# Designing a minibinder for a Brevundimonas cytochrome

The target is a c-type cytochrome from Brevundimonas, possibly just one domain of it. The site is a helical surface running from P52 to R83, with nonpolar residues such as A56, V75 and A79 bordered by charged D53, E71, E72 and R83.

Target sequence: MPLPAPAPAPTPARPIVQASVGLPSGAGRELTQRTCTGCHGVDAITAQGRTPDGWAQIINQMQNMGLSASEEDLVQIHAYLSRNLPPR

Starting binder, 74 residues: EFADFFKNLNPEEVRIVFHFFDNLLKQVQSGKLSKSRRKRVLRHARRILEGLRPHISDSFYDKQRSKIDELERQ

Here is the predicted structure of the unmutated complex.
């Protein structure tokens, strides 16, 4: 199995197959994964970090496309994403 | 669970939640929401503001509360 042998430093060629979850740990992670991955994978969420205003706009866009979640869940999801996936 | 979320906010998290709140008000101000969605969004914004109340000054709260009340009258 040569692919995993370099447990060393290089950027993995298979970026998250072994870490199938992909979302950073923290309060709200499970809620975010459950709510936001119904139509797409977690990679669409983690593709880039965003400002809190940016995450609010993304959530608004998902609602326009049919995301169904309570208002209480959405504020927690927004806070989770903003804390854990800030802009680079 | 929702009440617990607001209970332990640190100052960075307060700012983050306010950005979400402000985005909701911007959606209402855009004029693009149906009447029923406008009402639902304003109800949600009010609930968030009440959750933020222990973490913000009374004058800031009053200012935001007045903004919501004005939008509800429109």
């Amino acid at each position: 199995m040569p692919l995993p042998a370099p447990a060393p430093a290089p950027t993995p060629a298979r970026p998250i197959v072994q870490a199938s979850v992909g979302l950073p740990s923290g309060a709200g992670r499970e809620l975010t994964q459950r709510t936001c991955t119904g139509c797409h994978g977690v990679d669409a969420i983690t593709a880039q970090g965003r400002t809190p205003d940016g995450w609010a706009q993304i959530i608004n866009q998902m609602q326009n496309m049919g995301l169904s979640a309570s208002e209480e869940d959405l504020v927690q999801i927004h806070a989770y994403l903003s804390r854990n996936l800030p802009p680079r | 669970e929702f009440a617990d979320f607001f209970k332990n906010l640190n100052p960075e998290e307060v700012r983050i939640v306010f950005h979400f709140f402000d985005n909701l008000l911007k959606q209402v101000q855009s004029g693009k929401l149906s009447k029923s969605r406008r009402k639902r969004v304003l109800r949600h914004a009010r609930r968030i503001l009440e959750g933020l109340r222990p973490h913000i000054s009374d004058s800031f709260y009053d200012k935001q509360r007045s903004k919501i009340d004005e939008l509800e009258r429109q």

All structures and binding changes here are computational predictions, not measurements. Swaps are always in the binder, and each mutant is built on and compared with the incumbent, the best design so far.

## The central patch and its flanks

Binder F20 packs against target I59, L74, V75 and H78, while binder R47 forms a salt bridge with target E72. Does F20Y+R47K weaken or strengthen the association? It is predicted to do neither, and the starting design stays. Y20 adds target A56 and K47 shifts to target E71, so the ring and the charge apparently keep doing similar jobs.

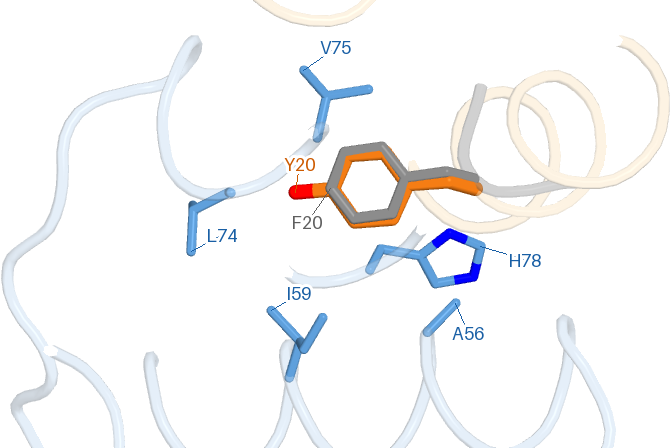
F20Y beside target A56, I59, L74, V75 and H78, with the old side chain gray, the new one orange and target residues blue. The close-ups each come from a single predicted structure, whose polar contacts are dashed; some don't hold up in repeat predictions, and the text doesn't count them.

Binder F5 rests on target V75, Q76 and A79, and binder I16 on A79 and S82. Is binding gained or reduced with F5I+I16M? Predicted binding is sharply reduced. No reliable bound arrangement emerges; both swaps stay hydrophobic, which suggests that shape matters here too.

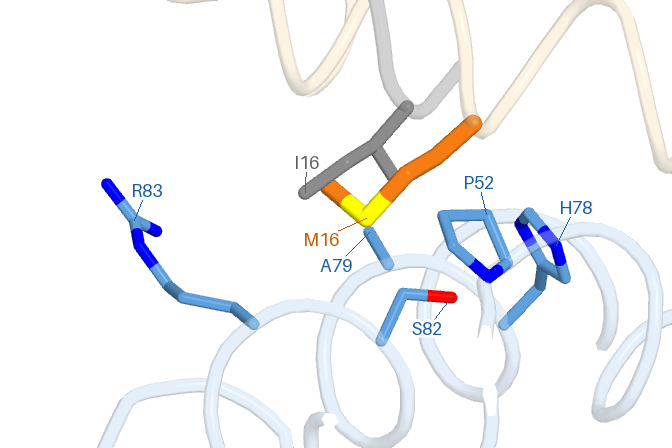
I16M near target P52, H78, A79, S82 and R83.

Binder F20 covers the patch around target V75, and binder N23 touches target A56. Is F20Y+N23F positive, negative or null for affinity? Null, by the prediction, so neither is kept. F23 spreads across target A56, Q57 and N60, but Y20 lacks the I59 contact and binder Q27 leaves N60, perhaps cancelling any gain.

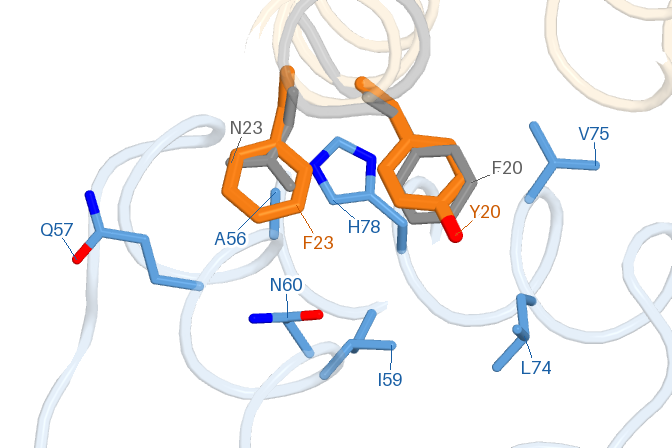
F20Y+N23F with target A56, Q57, N60, V75 and H78.

Binder F2 lies against target E72 and V75, and binder Q27 against target N60. How would you describe the impact of F2Y+Q27N? Most likely negligible for predicted binding, leaving the incumbent in place. Y2 keeps both contacts and N27 hydrogen-bonds to N60, so these conservative swaps seem tolerated.

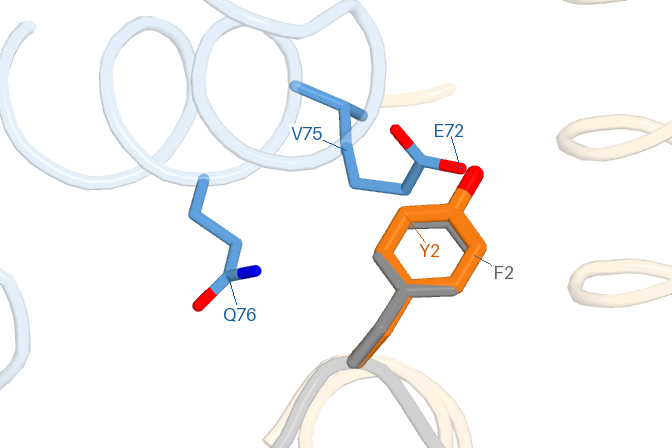
F2Y beside target E72, V75 and Q76.

Besides F2 on target E72 and V75, binder R37 grazes target Q63 and N64, and binder I48 grazes V75. What does F2I+R37N+I48Q do to recognition? Modelled recognition suffers badly. The binder has no convincing placement, possibly because it loses both a ring and an aliphatic side chain near V75, though no swap is isolated.

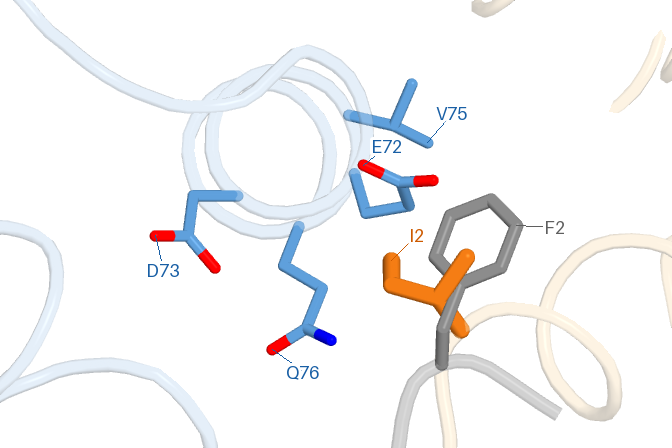
F2I near target E72, D73, V75 and Q76.

## The charged rim and the aromatic contacts

Binder N10, in a loop, has no steady partner; F20 sits on the central patch; H44 touches target E71 and hydrogen-bonds to its backbone. Is N10D+F20Y+H44V a good or bad idea? A good one: predicted affinity rises, and this becomes the incumbent. D10 and binder E12 both form salt bridges with target R83, V44 packs on target E71 and E72, and Y20 trades I59 for A56. Since earlier F20Y mutants changed little, the acids around R83 or the new valine are likelier explanations.

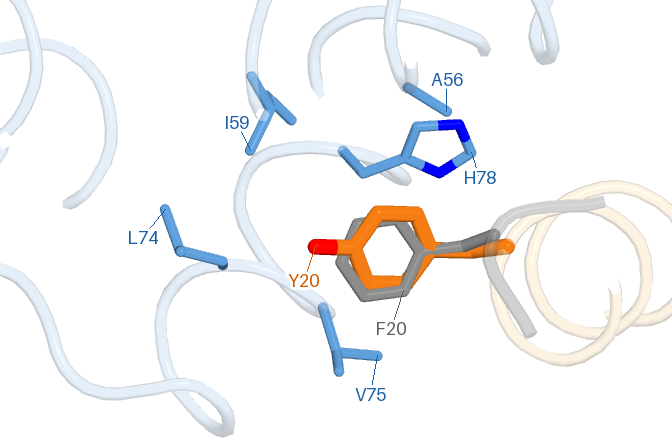
F20Y among target A56, I59, L74, V75 and H78.

Binder Y20 now contacts target A56, L74, V75 and H78, and binder R43 pairs with target E72. Does Y20L+R43Y weaken or strengthen the association? It greatly weakens the modelled association. L20 reaches only V75, Y43 hardly meets E72, and binder E13 loses its bridge to target R83. Less central coverage and lost charge pairing could both contribute.

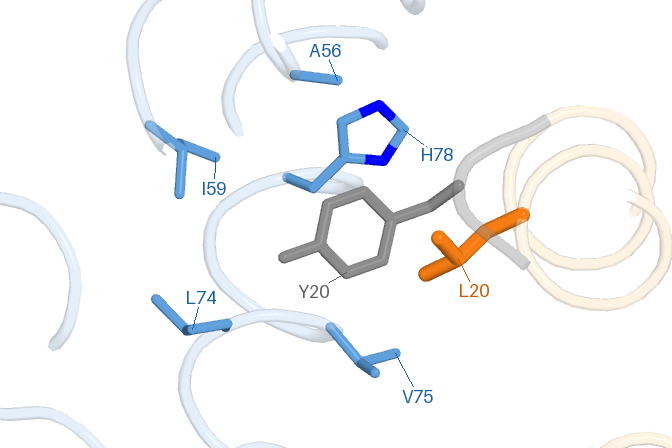
Y20L among target A56, I59, L74, V75 and H78.

Binder N23 still touches target A56, and R47 still bridges to target E72. Is binding gained or reduced with N23F+R47K? Gained, in the prediction, and both swaps are carried forward. F23 covers target A56, Q57 and N60, K47 keeps the bridge, and binder Q27 hydrogen-bonds to N60. The broader packing plausibly helps, but each swap appeared earlier in a neutral mutant, so context seems to matter.

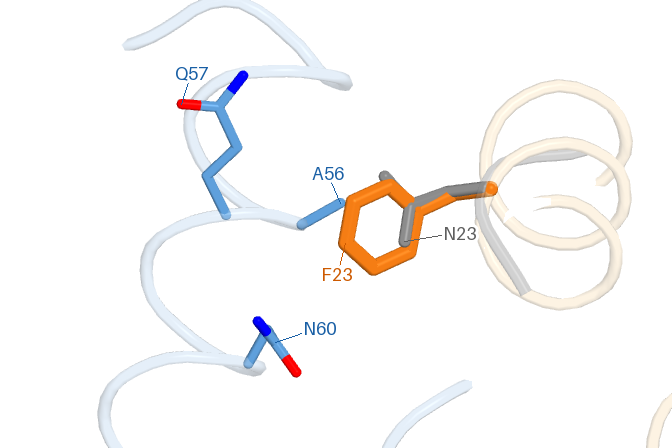
N23F beside target A56, Q57 and N60.

Binder F5 spans target V75, Q76 and A79, while Y20 occupies the central patch. How would you rate F5S+Y20W for affinity? Most likely negative, as computed. W20 keeps its neighbours and adds target I59, but S5 merely brushes Q76. Losing that phenyl ring probably outweighs any extra packing, although tryptophan's bulk may also cost something.

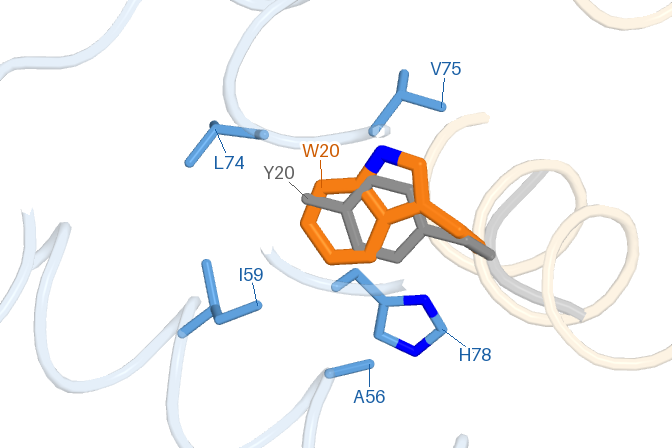
Y20W among target A56, I59, L74, V75 and H78.

Binder F2 touches target E72, V75 and Q76, and binder E12 pairs with target R83. What is the impact of F2Y+E12R? Strongly negative for predicted binding. Y2 retains only E72, R12 finds no stable partner, and binder D10 loses its bridge to R83. F2Y was tolerated earlier, so repulsion between R12 and R83 is the likelier cause.

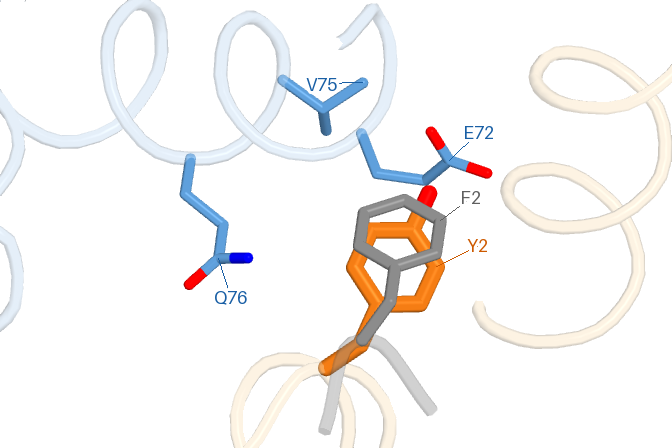
F2Y near target E72, V75 and Q76.

Binder E13 also bridges to target R83, and binder R37 hydrogen-bonds to target N60, Q63 and N64. How does E13Y+R37Q affect recognition? Recognition is expected to suffer. Y13 packs on target A79 and R83 without the salt bridge, and Q37 makes no lasting contact. Glutamine may be too short to replace arginine's hydrogen bonds.

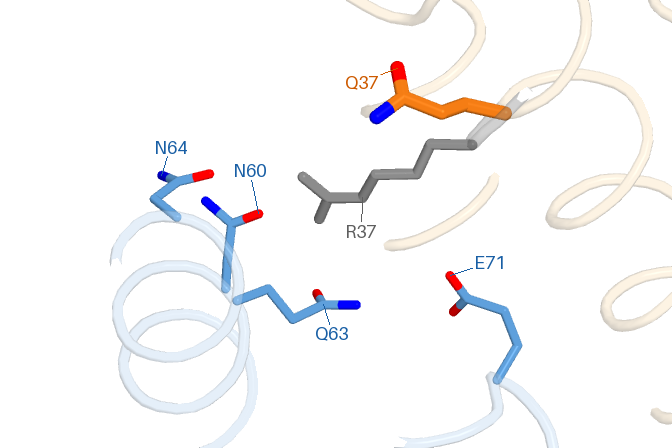
R37Q near target N60, Q63, N64 and E71.

## Around target P52, A79 and E72

Binder F2 lies on target E72, V75 and Q76, I16 on A79, S82 and R83, and H19 on P52. Is F2N+I16Q+H19K a good or bad idea? A bad one: predicted binding drops steeply. No dependable complex is found, plausibly because two hydrophobic contact residues become polar at once.

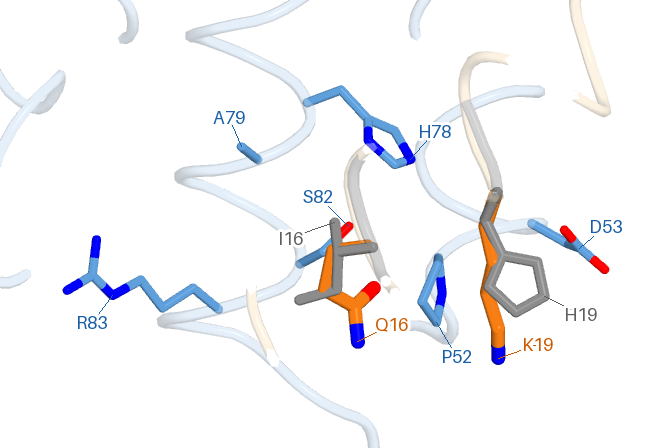
I16Q+H19K near target P52, D53, A79, S82 and R83.

Binder F18 has no regular contact with the target, while H19 rests on target P52. Does F18M+H19R weaken or strengthen the association? It is predicted to strengthen it, giving a new incumbent. R19 keeps P52 and adds a salt bridge to target D53, whereas M18 remains uninvolved. The charge pair is the natural explanation, though an indirect effect of M18 cannot be excluded.

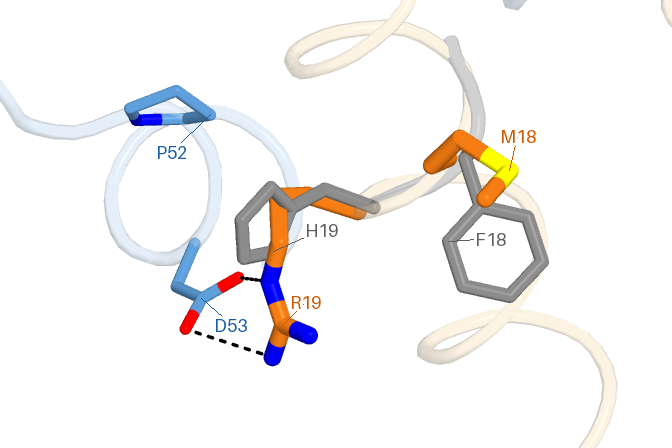
F18M+H19R with target P52 and D53.

Binder F5 covers target V75, Q76 and A79, E13 now only skims target R83, and R19 holds target P52 and D53. Is binding gained or reduced with F5W+E13F+R19I? Modelled binding is reduced. W5 keeps the same partners and F13 packs on A79 and R83, but I19 touches only P52. The added hydrophobic surface apparently cannot make up for the D53 bridge.

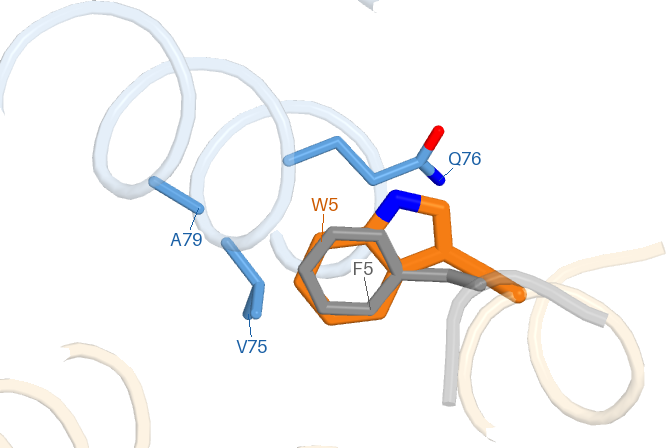
F5W beside target V75, Q76 and A79.

Binder V44 packs on target E71 and E72, and K47 bridges to E72. Is V44K+K47Y positive, negative or null for affinity? Negative, the prediction suggests. K44 hydrogen-bonds to target Q63 and touches E71 without a salt bridge, while Y47 packs on E71, E72 and V75. Binder F2 loses E72 and V75, so the tyrosine may crowd it as well as removing a charge pair.

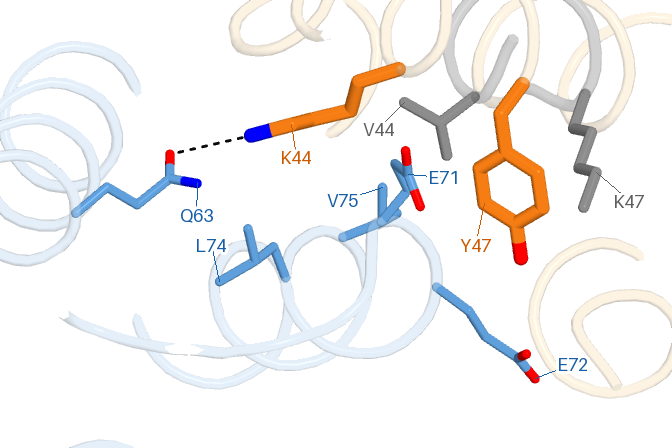
V44K+K47Y with target Q63, E71, E72, L74 and V75.

Binder F5 lies on target V75, Q76 and A79, R19 on P52 and D53, and Y20 on A56, L74, V75 and H78. What is the impact of F5H+R19N+Y20Q? Heavily negative for predicted binding. The binder cannot be placed with confidence, probably because two packing residues become more polar just as the charge facing D53 disappears.

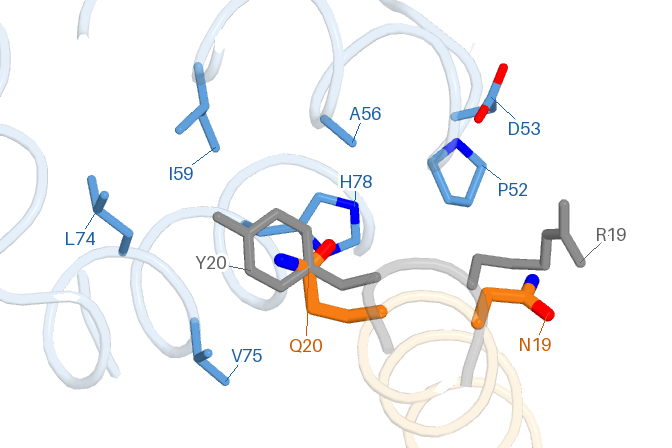
R19N+Y20Q near target P52, D53, A56, L74, V75 and H78.

## What this target wants

The best design carries N10D+F18M+H19R+F20Y+N23F+H44V+R47K. Its interface is confidently modelled, and its predicted binding is far better than the starting design's.

Final binder: EFADFFKNLDPEEVRIVMRYFDFLLKQVQSGKLSKSRRKRVLRVARKILEGLRPHISDSFYDKQRSKIDELERQ

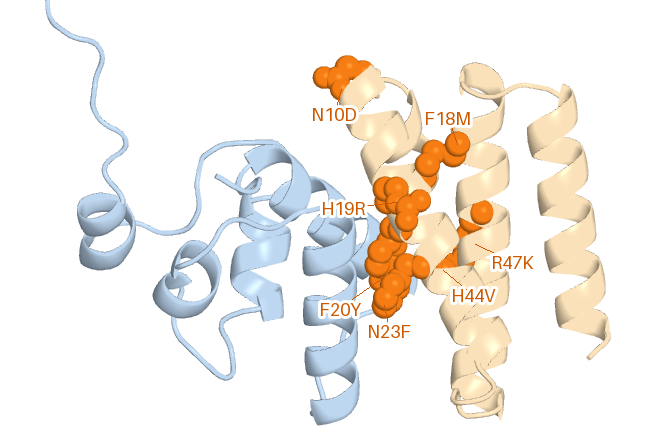
The final complex, with the target pale blue, the binder pale orange and side chains that differ from the start as orange spheres.

The predictions favor a hydrophobic centre: phenylalanine at binder positions 2 and 5 beside target V75, isoleucine at 16 over target A79, tyrosine or phenylalanine at 20 against target L74, V75 and H78, and phenylalanine at 23 across target A56, Q57 and N60. Binder V44 and I48 add smaller contacts along target E71, E72 and V75.

Around that centre they favor complementary charges: binder D10 and E12 near target R83, R19 facing target D53, and lysine or arginine at 47 facing target E72. Binder Q27 and R37 supply hydrogen bonds to target N60, with R37 also reaching Q63 and N64.

They disfavor shrinking the central rings, making the hydrophobic contacts polar, placing positive charge beside target R83, and trading rim salt bridges for hydrophobic bulk. Every mutant combines swaps, so these preferences are inferences from the overall pattern.